# Side-chain swaps in a nanobody against a nucleotidyltransferase domain

The nanobody covers a surface built from helices, short strands and loops, where acidic and other polar side chains lie among hydrophobic ones. This surface belongs to a polymerase beta nucleotidyltransferase domain-containing protein from Dermatophilus congolensis.

Target: MATVTQTMHQLQNPQLTSTLRDLCVEHEIALLMLHGTCVTSTTDAPRLDLAYLPAHSNIDHLRVVTAFLAILPTERLDIIALNWDDPIAAHTAFENGRPLYENEPNLFTTLRHQAAIDYAHSHWLHDFTLPTRTPYWEA

Starting nanobody: DVQLVESGGGVVQPGGSLRLSCVASGYTVSNNFMGWYRQAPGKEREKVAHIAGEGGTAYADSAKGRFTISRDESKNTVYLQMNSLRPEDTAAYYCRASVPPDGREYWGQGTLVTVSS

Predicted starting complex, target first:
Amino acid sequence: MATVTQTMHQLQNPQLTSTLRDLCVEHEIALLMLHGTCVTSTTDAPRLDLAYLPAHSNIDHLRVVTAFLAILPTERLDIIALNWDDPIAAHTAFENGRPLYENEPNLFTTLRHQAAIDYAHSHWLHDFTLPTRTPYWEA
Amino acid sequence: DVQLVESGGGVVQPGGSLRLSCVASGYTVSNNFMGWYRQAPGKEREKVAHIAGEGGTAYADSAKGRFTISRDESKNTVYLQMNSLRPEDTAAYYCRASVPPDGREYWGQGTLVTVSS
Repeated sequence: MATVTQTMHQLQNPQLTSTLRDLCVEHEIALLMLHGTCVTSTTDAPRLDLAYLPAHSNIDHLRVVTAFLAILPTERLDIIALNWDDPIAAHTAFENGRPLYENEPNLFTTLRHQAAIDYAHSHWLHDFTLPTRTPYWEA
Repeated sequence: DVQLVESGGGVVQPGGSLRLSCVASGYTVSNNFMGWYRQAPGKEREKVAHIAGEGGTAYADSAKGRFTISRDESKNTVYLQMNSLRPEDTAAYYCRASVPPDGREYWGQGTLVTVSS
């Protein structure tokens, strides 16, 4: 098995990139990205963190994970399905994400921007909704 | 709001060809994953083919080599070219689209294909 660093280097190989694209198309994956410390660290990361956005909600996660494990040679691989219903989790994943596959041009950039907006709206609502003084204003 | 309208179904002899069309309308769907499913009487609905927004395609084993999925972006239409048709291809054919990031699926009403001598 390859180290995380060796696998990160192999992700520059067009043959692996093409295999990842074919796998994403086959399993209807809209976006595949790296995230976490394997993107942000200048040294060897403890694991390779992948996140994917399925094109529909009924995708078989176990089947997707099994397919990625079969083609990625690293011993410490973590694979998550993005949960768009959780704006904090979505924003966190995109903040330091790096796309490996996009179903359409600029999908990563578009969704990263949308995740930041959704996060700001959920954070903003928590800060300003249900103030303690509102019920006693009768007008 | 996304609407999908299939057309091109009909009755054809074994060995014949048909081209199905799926016209999509709506702001958010036109270059996402789109595909064709079919359901024969008494059977479960099954995938036939799909096409990614970037143009990559995938086919069920039963369709490989006989069917071709394609997209005409100028008409917001996805096609299924069906060649060398067999009686077992007789089914209602449905267009499906899925839209990231929430994964909502949209289905057409279906078009009937009958392959009989």

All structures and binding outcomes here are computed, and none has been measured. Residues are numbered sequentially along each chain, without an antibody scheme. Each design makes swaps in the current lead, initially the starting nanobody, and is discarded unless it takes over that role.

## N to T at position 31, A to S at 58, G to Q at 103

In CDR1, N31 grazes the target's N103 and E104, while A58 in CDR2 grazes its V25 and E26. G103 in CDR3 makes a backbone hydrogen bond with target S57. Against the starting nanobody, this design likely wins on predicted binding, and it becomes the current lead.

T31 rests against target E104, and Q103 hydrogen-bonds to the backbone of target P54 while packing on A55 and H56. S58 stays marginal. The added contacts may outweigh a lost salt bridge between framework K47 and target E28, though no swap earns sole credit.

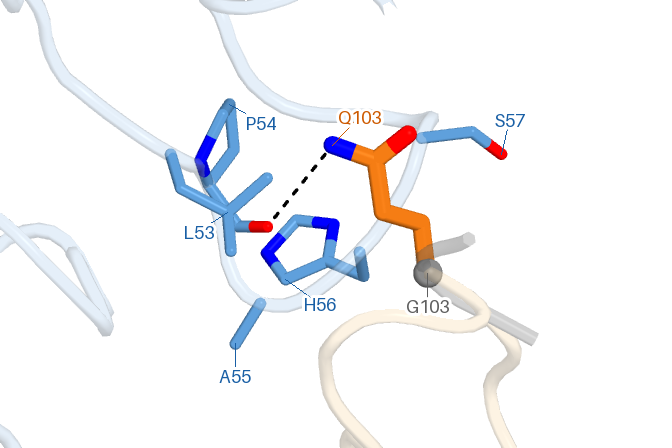
G to Q at position 103 beside target P54, A55, H56 and S57, with the old side chain gray, the new orange and the target blue. Only one of the repeated predictions is pictured each time, with dashes for its possible hydrogen bonds; the text counts only contacts that most of the models share.

## V to I at position 99

V99 in CDR3 only brushes target A55. The model suggests that isoleucine leaves affinity about where it was, so valine stays. I99 is equally marginal, and its extra carbon apparently finds nothing to bury.

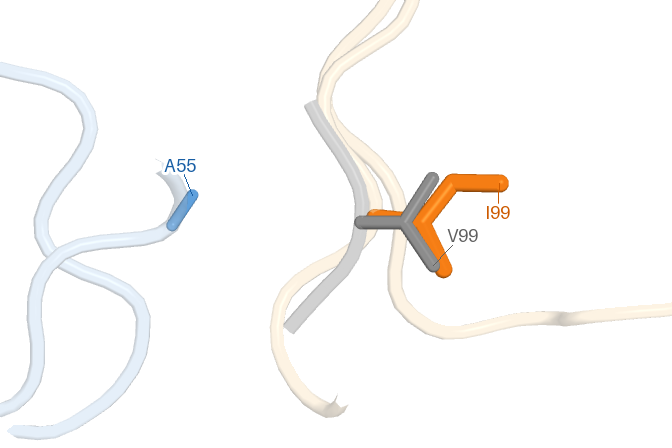
V to I at position 99 beside target A55.

## N to D at position 32, G to D at 56, P to R at 100

N32 grazes target N103, G56 grazes target R21 and V25, and P100 packs against target A30 and A55. Together, these swaps seem strongly unfavorable to predicted binding.

The model cannot place this nanobody reliably. Arginine may suit the small nonpolar target patch poorly, and the aspartates add charge to an already acidic neighborhood, but the cause is unresolved.

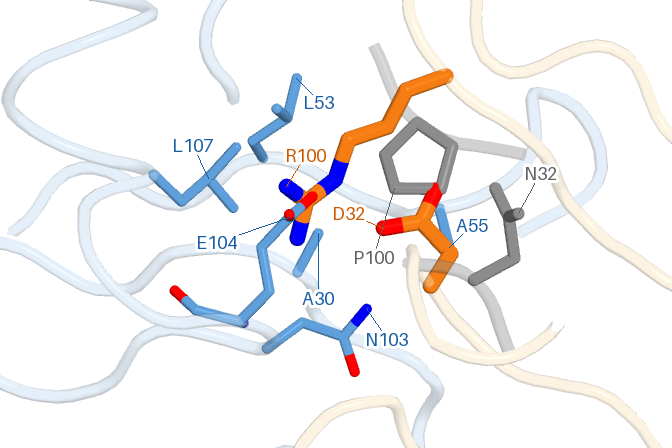
P to R at position 100 and N to D at 32, laid onto the earlier pose near target A30, A55 and N103.

## H to K at position 50, G to Q at 53, T to L at 57

All three lie in CDR2. H50 hydrogen-bonds to the backbone of target V25 and packs against E26 and E28. The G53 backbone bonds to target N103, and T57 skims target V25. Against the current lead, this design likely loses heavily on predicted binding.

No dependable complex emerges. Lysine may fail to reproduce the histidine's fit despite the nearby acids, although either companion swap could be responsible.

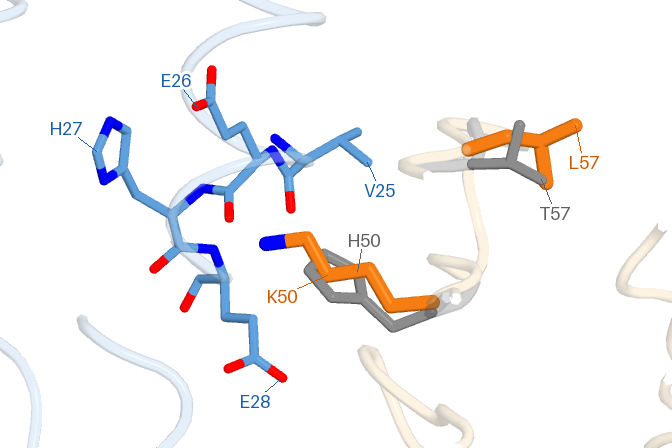
H to K at position 50 and T to L at 57, laid onto the earlier pose near target V25, E26 and E28.

## S to G at position 98

S98 in CDR3 hydrogen-bonds to target E28 and lies against A55. The model suggests that glycine leaves affinity far lower than before, with no trustworthy binding geometry.

This swap stands alone, so the loss belongs to position 98. Glycine removes the hydroxyl and frees the backbone, probably costing both an anchor and some of the loop's shape.

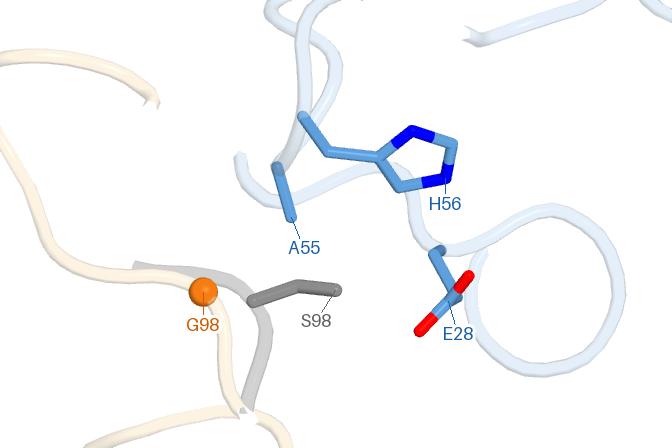
S to G at position 98, laid onto the earlier pose near target E28, A55 and H56.

## E to N at position 54, P to A at 100, Q to G at 103

E54 in CDR2 forms a salt bridge with target R21 and hydrogen bonds with target Y101 and the N103 backbone. P100 covers target A30 and A55, and Q103 engages target P54, A55 and H56. The combination appears unfavorable to predicted binding.

N54 keeps those hydrogen bonds and adds one to the target's E102 backbone, but loses the salt bridge. A100 no longer reaches target A30, and G103 makes only glancing contact. These losses plausibly add up.

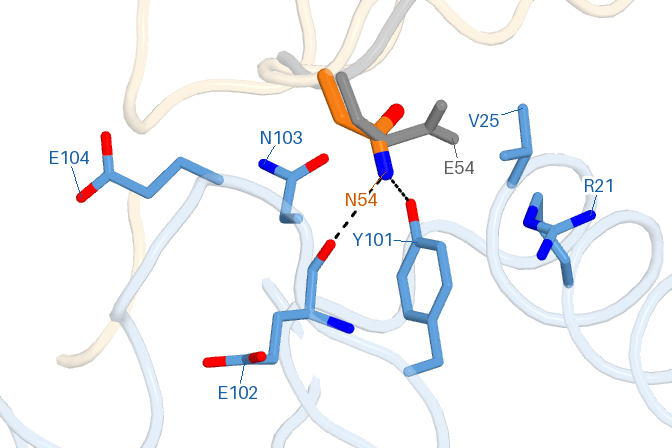
E to N at position 54 near target R21, Y101, E102 and N103.

## P to V at position 100

The proline packs against target A30 and A55. Against the current lead, valine likely wins on predicted binding, and it is carried forward.

V100 keeps both contacts and adds target L53. Its branched hydrocarbon side chain probably fills this nonpolar patch more completely than the proline ring.

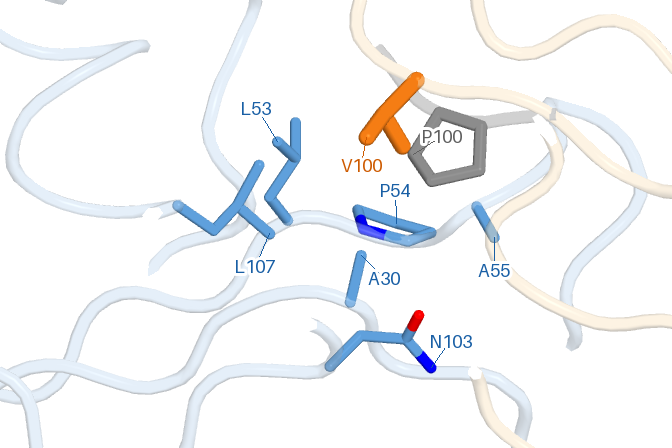
P to V at position 100 near target A30, L53 and A55.

## G to Y at position 55, G to I at 56, E to Q at 105

Both CDR2 glycines lightly touch target R21, G56 also skims V25, and E105 in CDR3 grazes target H56. The model suggests that these swaps leave affinity far lower than before.

The nanobody has no credible placement, which such faint contacts do not explain. The glycines may permit a turn that bulky residues distort.

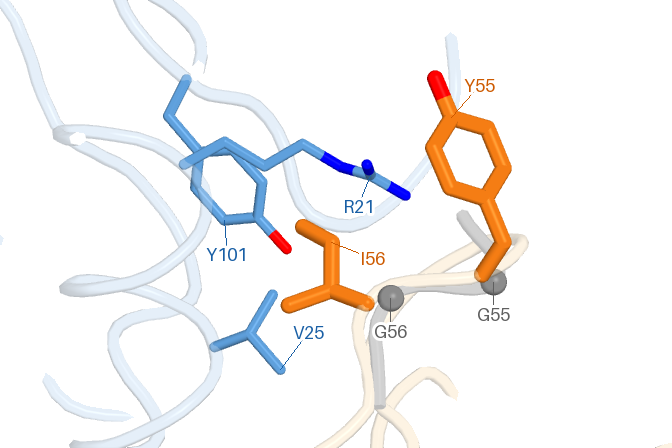
G to Y at position 55 and G to I at 56, laid onto the earlier pose near target R21 and V25.

## V to F at position 29

V29 in CDR1 has no persistent contact with the target. Phenylalanine, placed in the current lead, seems inconsequential for predicted binding and is not kept. F29 also stays clear of the target, which probably explains the tie.

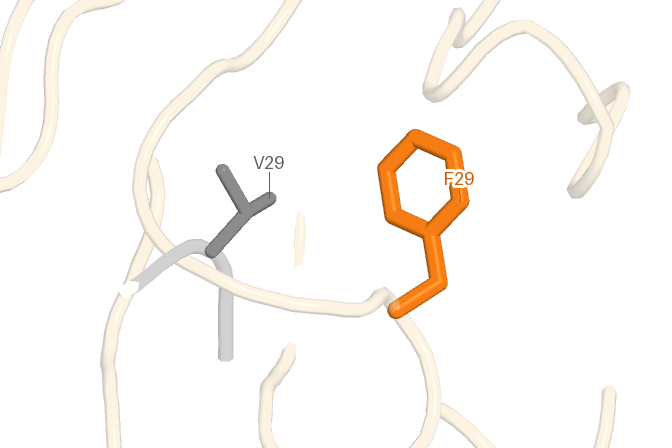
V to F at position 29, with the old binder laid onto the new pose and no target residue close enough to draw.

## N to S at position 32, H to K at 50, E to F at 54

The N32 backbone now bonds to target N103. H50 holds the target's V25 backbone, and E54 engages target R21, Y101 and N103. Against the current lead, this design likely loses by a wide margin on predicted binding.

Its position on the target is uncertain. Phenylalanine cannot form the salt bridge, and lysine at 50 again accompanies a large loss, though neither is tested alone.

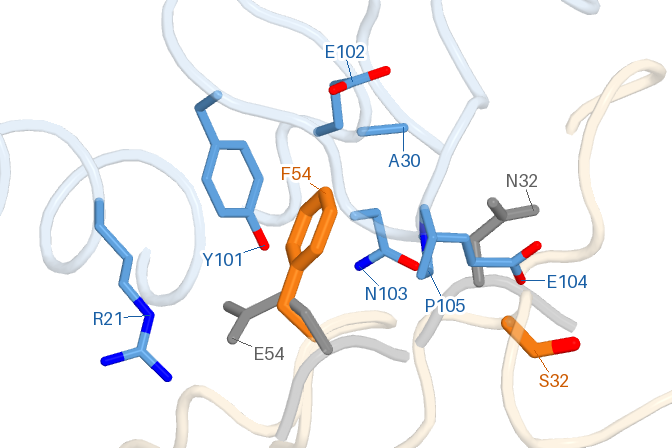
E to F at position 54 and N to S at 32, laid onto the earlier pose near target R21, Y101 and N103.

## V to M at position 99, R to G at 104, E to V at 105

V99 now shares a backbone hydrogen bond with target A55, while R104 and E105 skim target A55 and H56 respectively. The model suggests that these CDR3 swaps leave affinity far lower than before.

No convincing complex forms in the prediction. The old side chains touch little, so a change in loop shape is a possible explanation.

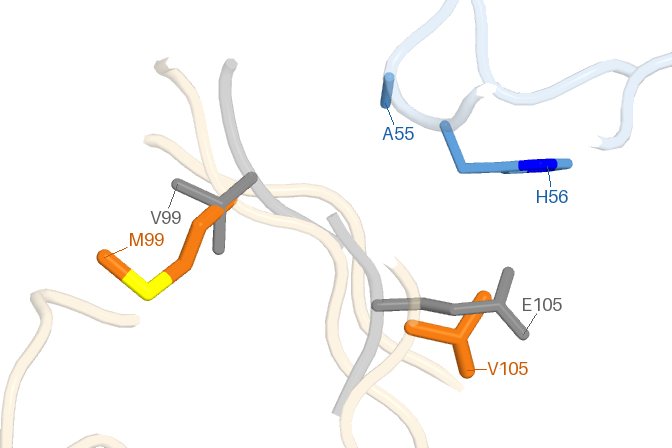
E to V at position 105 and V to M at 99, laid onto the earlier pose near target A55 and H56.

## F to Y at position 33, H to R at 50, V to Y at 99

F33 in CDR1 lies against target V25, E28, I29, A30, A55 and N103. H50 packs on target E26 and E28, and the V99 backbone bonds to target A55. These swaps seem unfavorable to predicted binding.

Y33 adds hydrogen bonds to target Y101 and the C24 and I29 backbones, and R50 forms a salt bridge with target E28. However, Y99 loses the backbone bond, V100 leaves target L53, and P101 leaves target W84. The polar gains may not repay a less well seated CDR3.

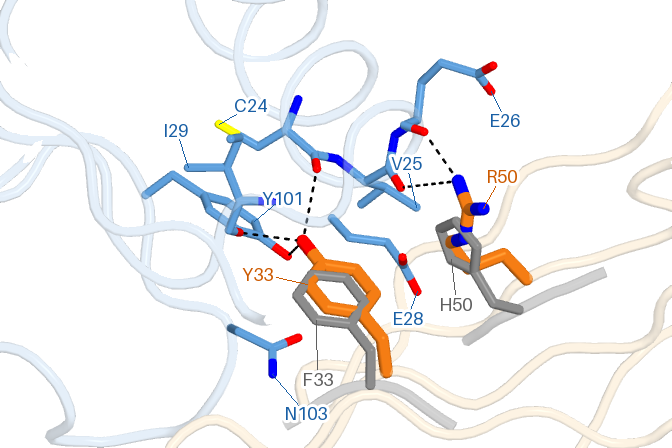
F to Y at position 33 and H to R at 50 near target C24, V25, E28 and I29.

## E to D at position 54, V to P at 100, Q to G at 103

E54 pairs with target R21 and Y101, V100 covers target A30, L53 and A55, and Q103 lines target P54 through S57. Against the current lead, this design likely loses on predicted binding.

The shorter D54 keeps the salt bridge but loses the hydrogen bond to target Y101. P100 gives up target L53, and G103 scarcely touches the target. Reversing the earlier valine gain probably explains part of the decline.

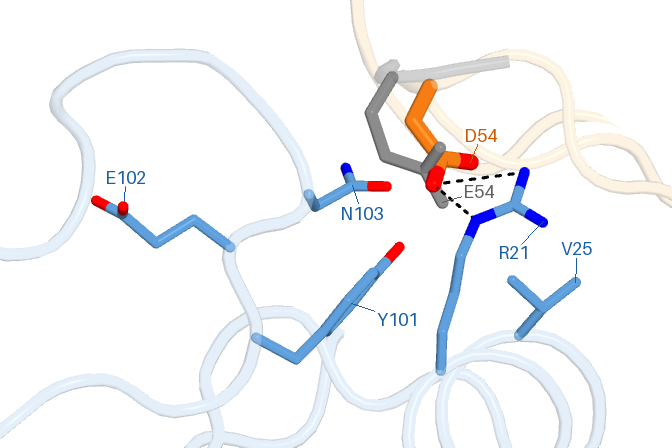
E to D at position 54 near target R21, Y101 and N103.

## V to F at position 29, G to F at 53, P to Y at 101

V29 lies away from the target, G53 bonds to target N103 through its backbone, and P101 in CDR3 packs against target W84 and L111. The model suggests that these swaps leave affinity higher than before, and all three enter the current lead.

F53 spreads over target N103, E104 and P105. The binder's Y101 packs against target L107 and L111, hydrogen-bonds to E104, and bonds to W84 through its backbone. V100 also gains target W84 and L111. F29 still touches nothing and tied when tried alone, so the gain probably comes from one or both of the other rings.

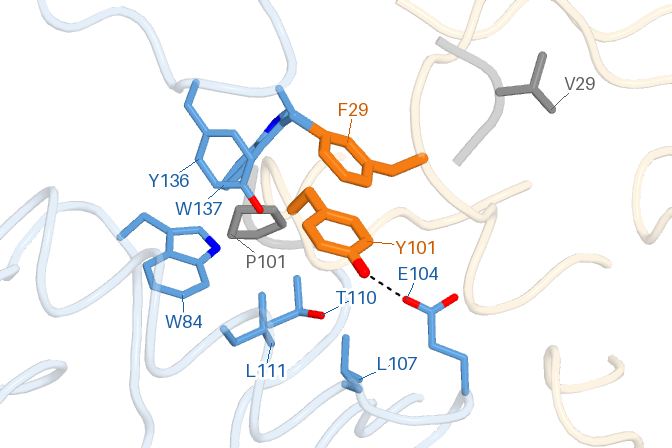
P to Y at position 101 and V to F at 29, with target W84, E104, L107 and L111.

## F to V at position 53, S to A at 58, Y to H at 101

F53 covers target N103 through P105, S58 grazes target V25 and E26, and the binder's Y101 engages target W84, E104, L107 and L111. This combination seems strongly unfavorable to predicted binding.

V53 hardly reaches the target, A58 stays peripheral, and H101 keeps only the backbone bond to target W84. V99 and V100 also lose backbone bonds. The smaller side chains probably uncover surface and loosen CDR3.

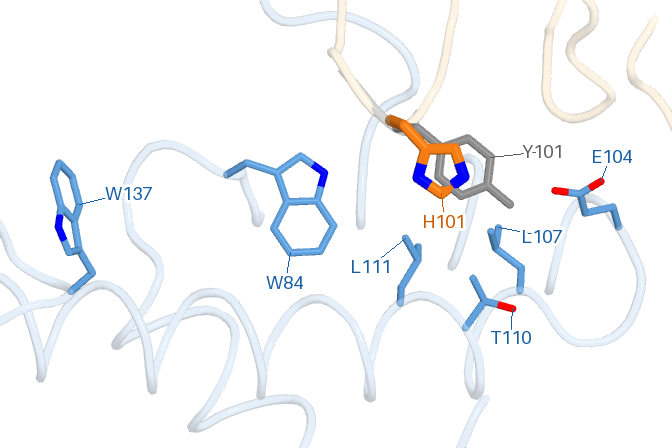
Y to H at position 101 near target W84, E104, L107 and L111.

## F to K at position 53, G to A at 55, R to D at 104

F53 rests on target N103 through P105, G55 brushes target R21, and R104 skims target A55 and H56. Against the current lead, this design likely loses on predicted binding.

K53 forms a salt bridge with target E104 but leaves P105, and the binder's Y101 loses its hydrogen bond to E104. Lysine may compete with tyrosine for that acid. A55 and D104 of the binder make little or no contact, though indirect effects remain possible.

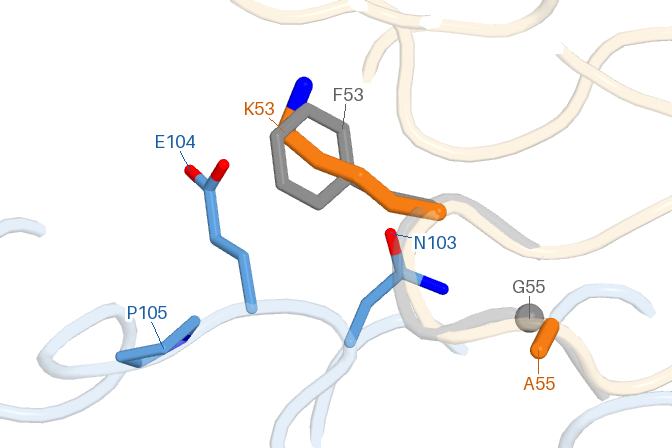
F to K at position 53 and G to A at 55 near target N103, E104 and P105.

## F to G at position 53, E to D at 54, Y to R at 101

F53 and E54 together engage target R21, Y101 and N103 through P105, while the binder's Y101 lies on the target helix bearing L107 and L111. The model suggests that these swaps leave affinity lower than before.

G53 regains its backbone bond to target N103, but D54 drops the bond to target Y101, and R101 makes no lasting contact. N32 also loses its hydrogen bonds to target N103. The missing aromatic packing probably contributes.

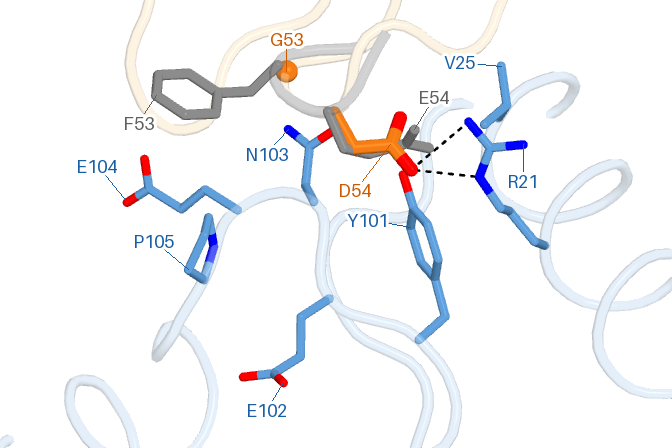
E to D at position 54 and F to G at 53 near target R21, Y101, N103 and P105.

## What the predictions favor on this surface

The best design carries F29, T31, F53, S58, V100, Y101 and Q103. It is predicted to bind far better than the starting nanobody, through a confidently modelled interface.

Final nanobody: DVQLVESGGGVVQPGGSLRLSCVASGYTFSTNFMGWYRQAPGKEREKVAHIAFEGGTSYADSAKGRFTISRDESKNTVYLQMNSLRPEDTAAYYCRASVVYDQREYWGQGTLVTVSS

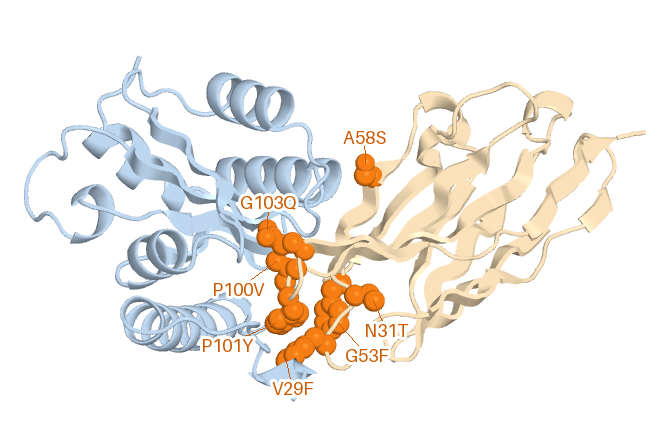
The final complex, with the target pale blue, the binder pale orange and side chains that differ from the start as orange spheres.

The predictions favor a polar framework of contacts around target R21 and E28. Binder S98 and R96 hold E28, while glutamate at 54 has both the charge for target R21 and the reach for target Y101. F33 and H50 cover target V25 and E28, N32 bonds to target N103, and Q103 bonds to the target backbone around P54 and W84.

Beside these, the predictions favor close packing: valine at 100 against target A30, L53 and A55, phenylalanine at 53 across target N103 through P105, and tyrosine at 101 against target L107 and L111 with a hydrogen bond to E104. Only S98 and V100 are supported by single swaps, so the other preferences are less certain.

The predictions argue against glycine at 98 and, more tentatively, against replacing H50, adding side chains at 55 and 56, or putting smaller or charged residues in place of F53 and Y101. Extra salt bridges do not rescue the designs that give up packing, and modest added bulk at 29 or 99 brings no predicted benefit.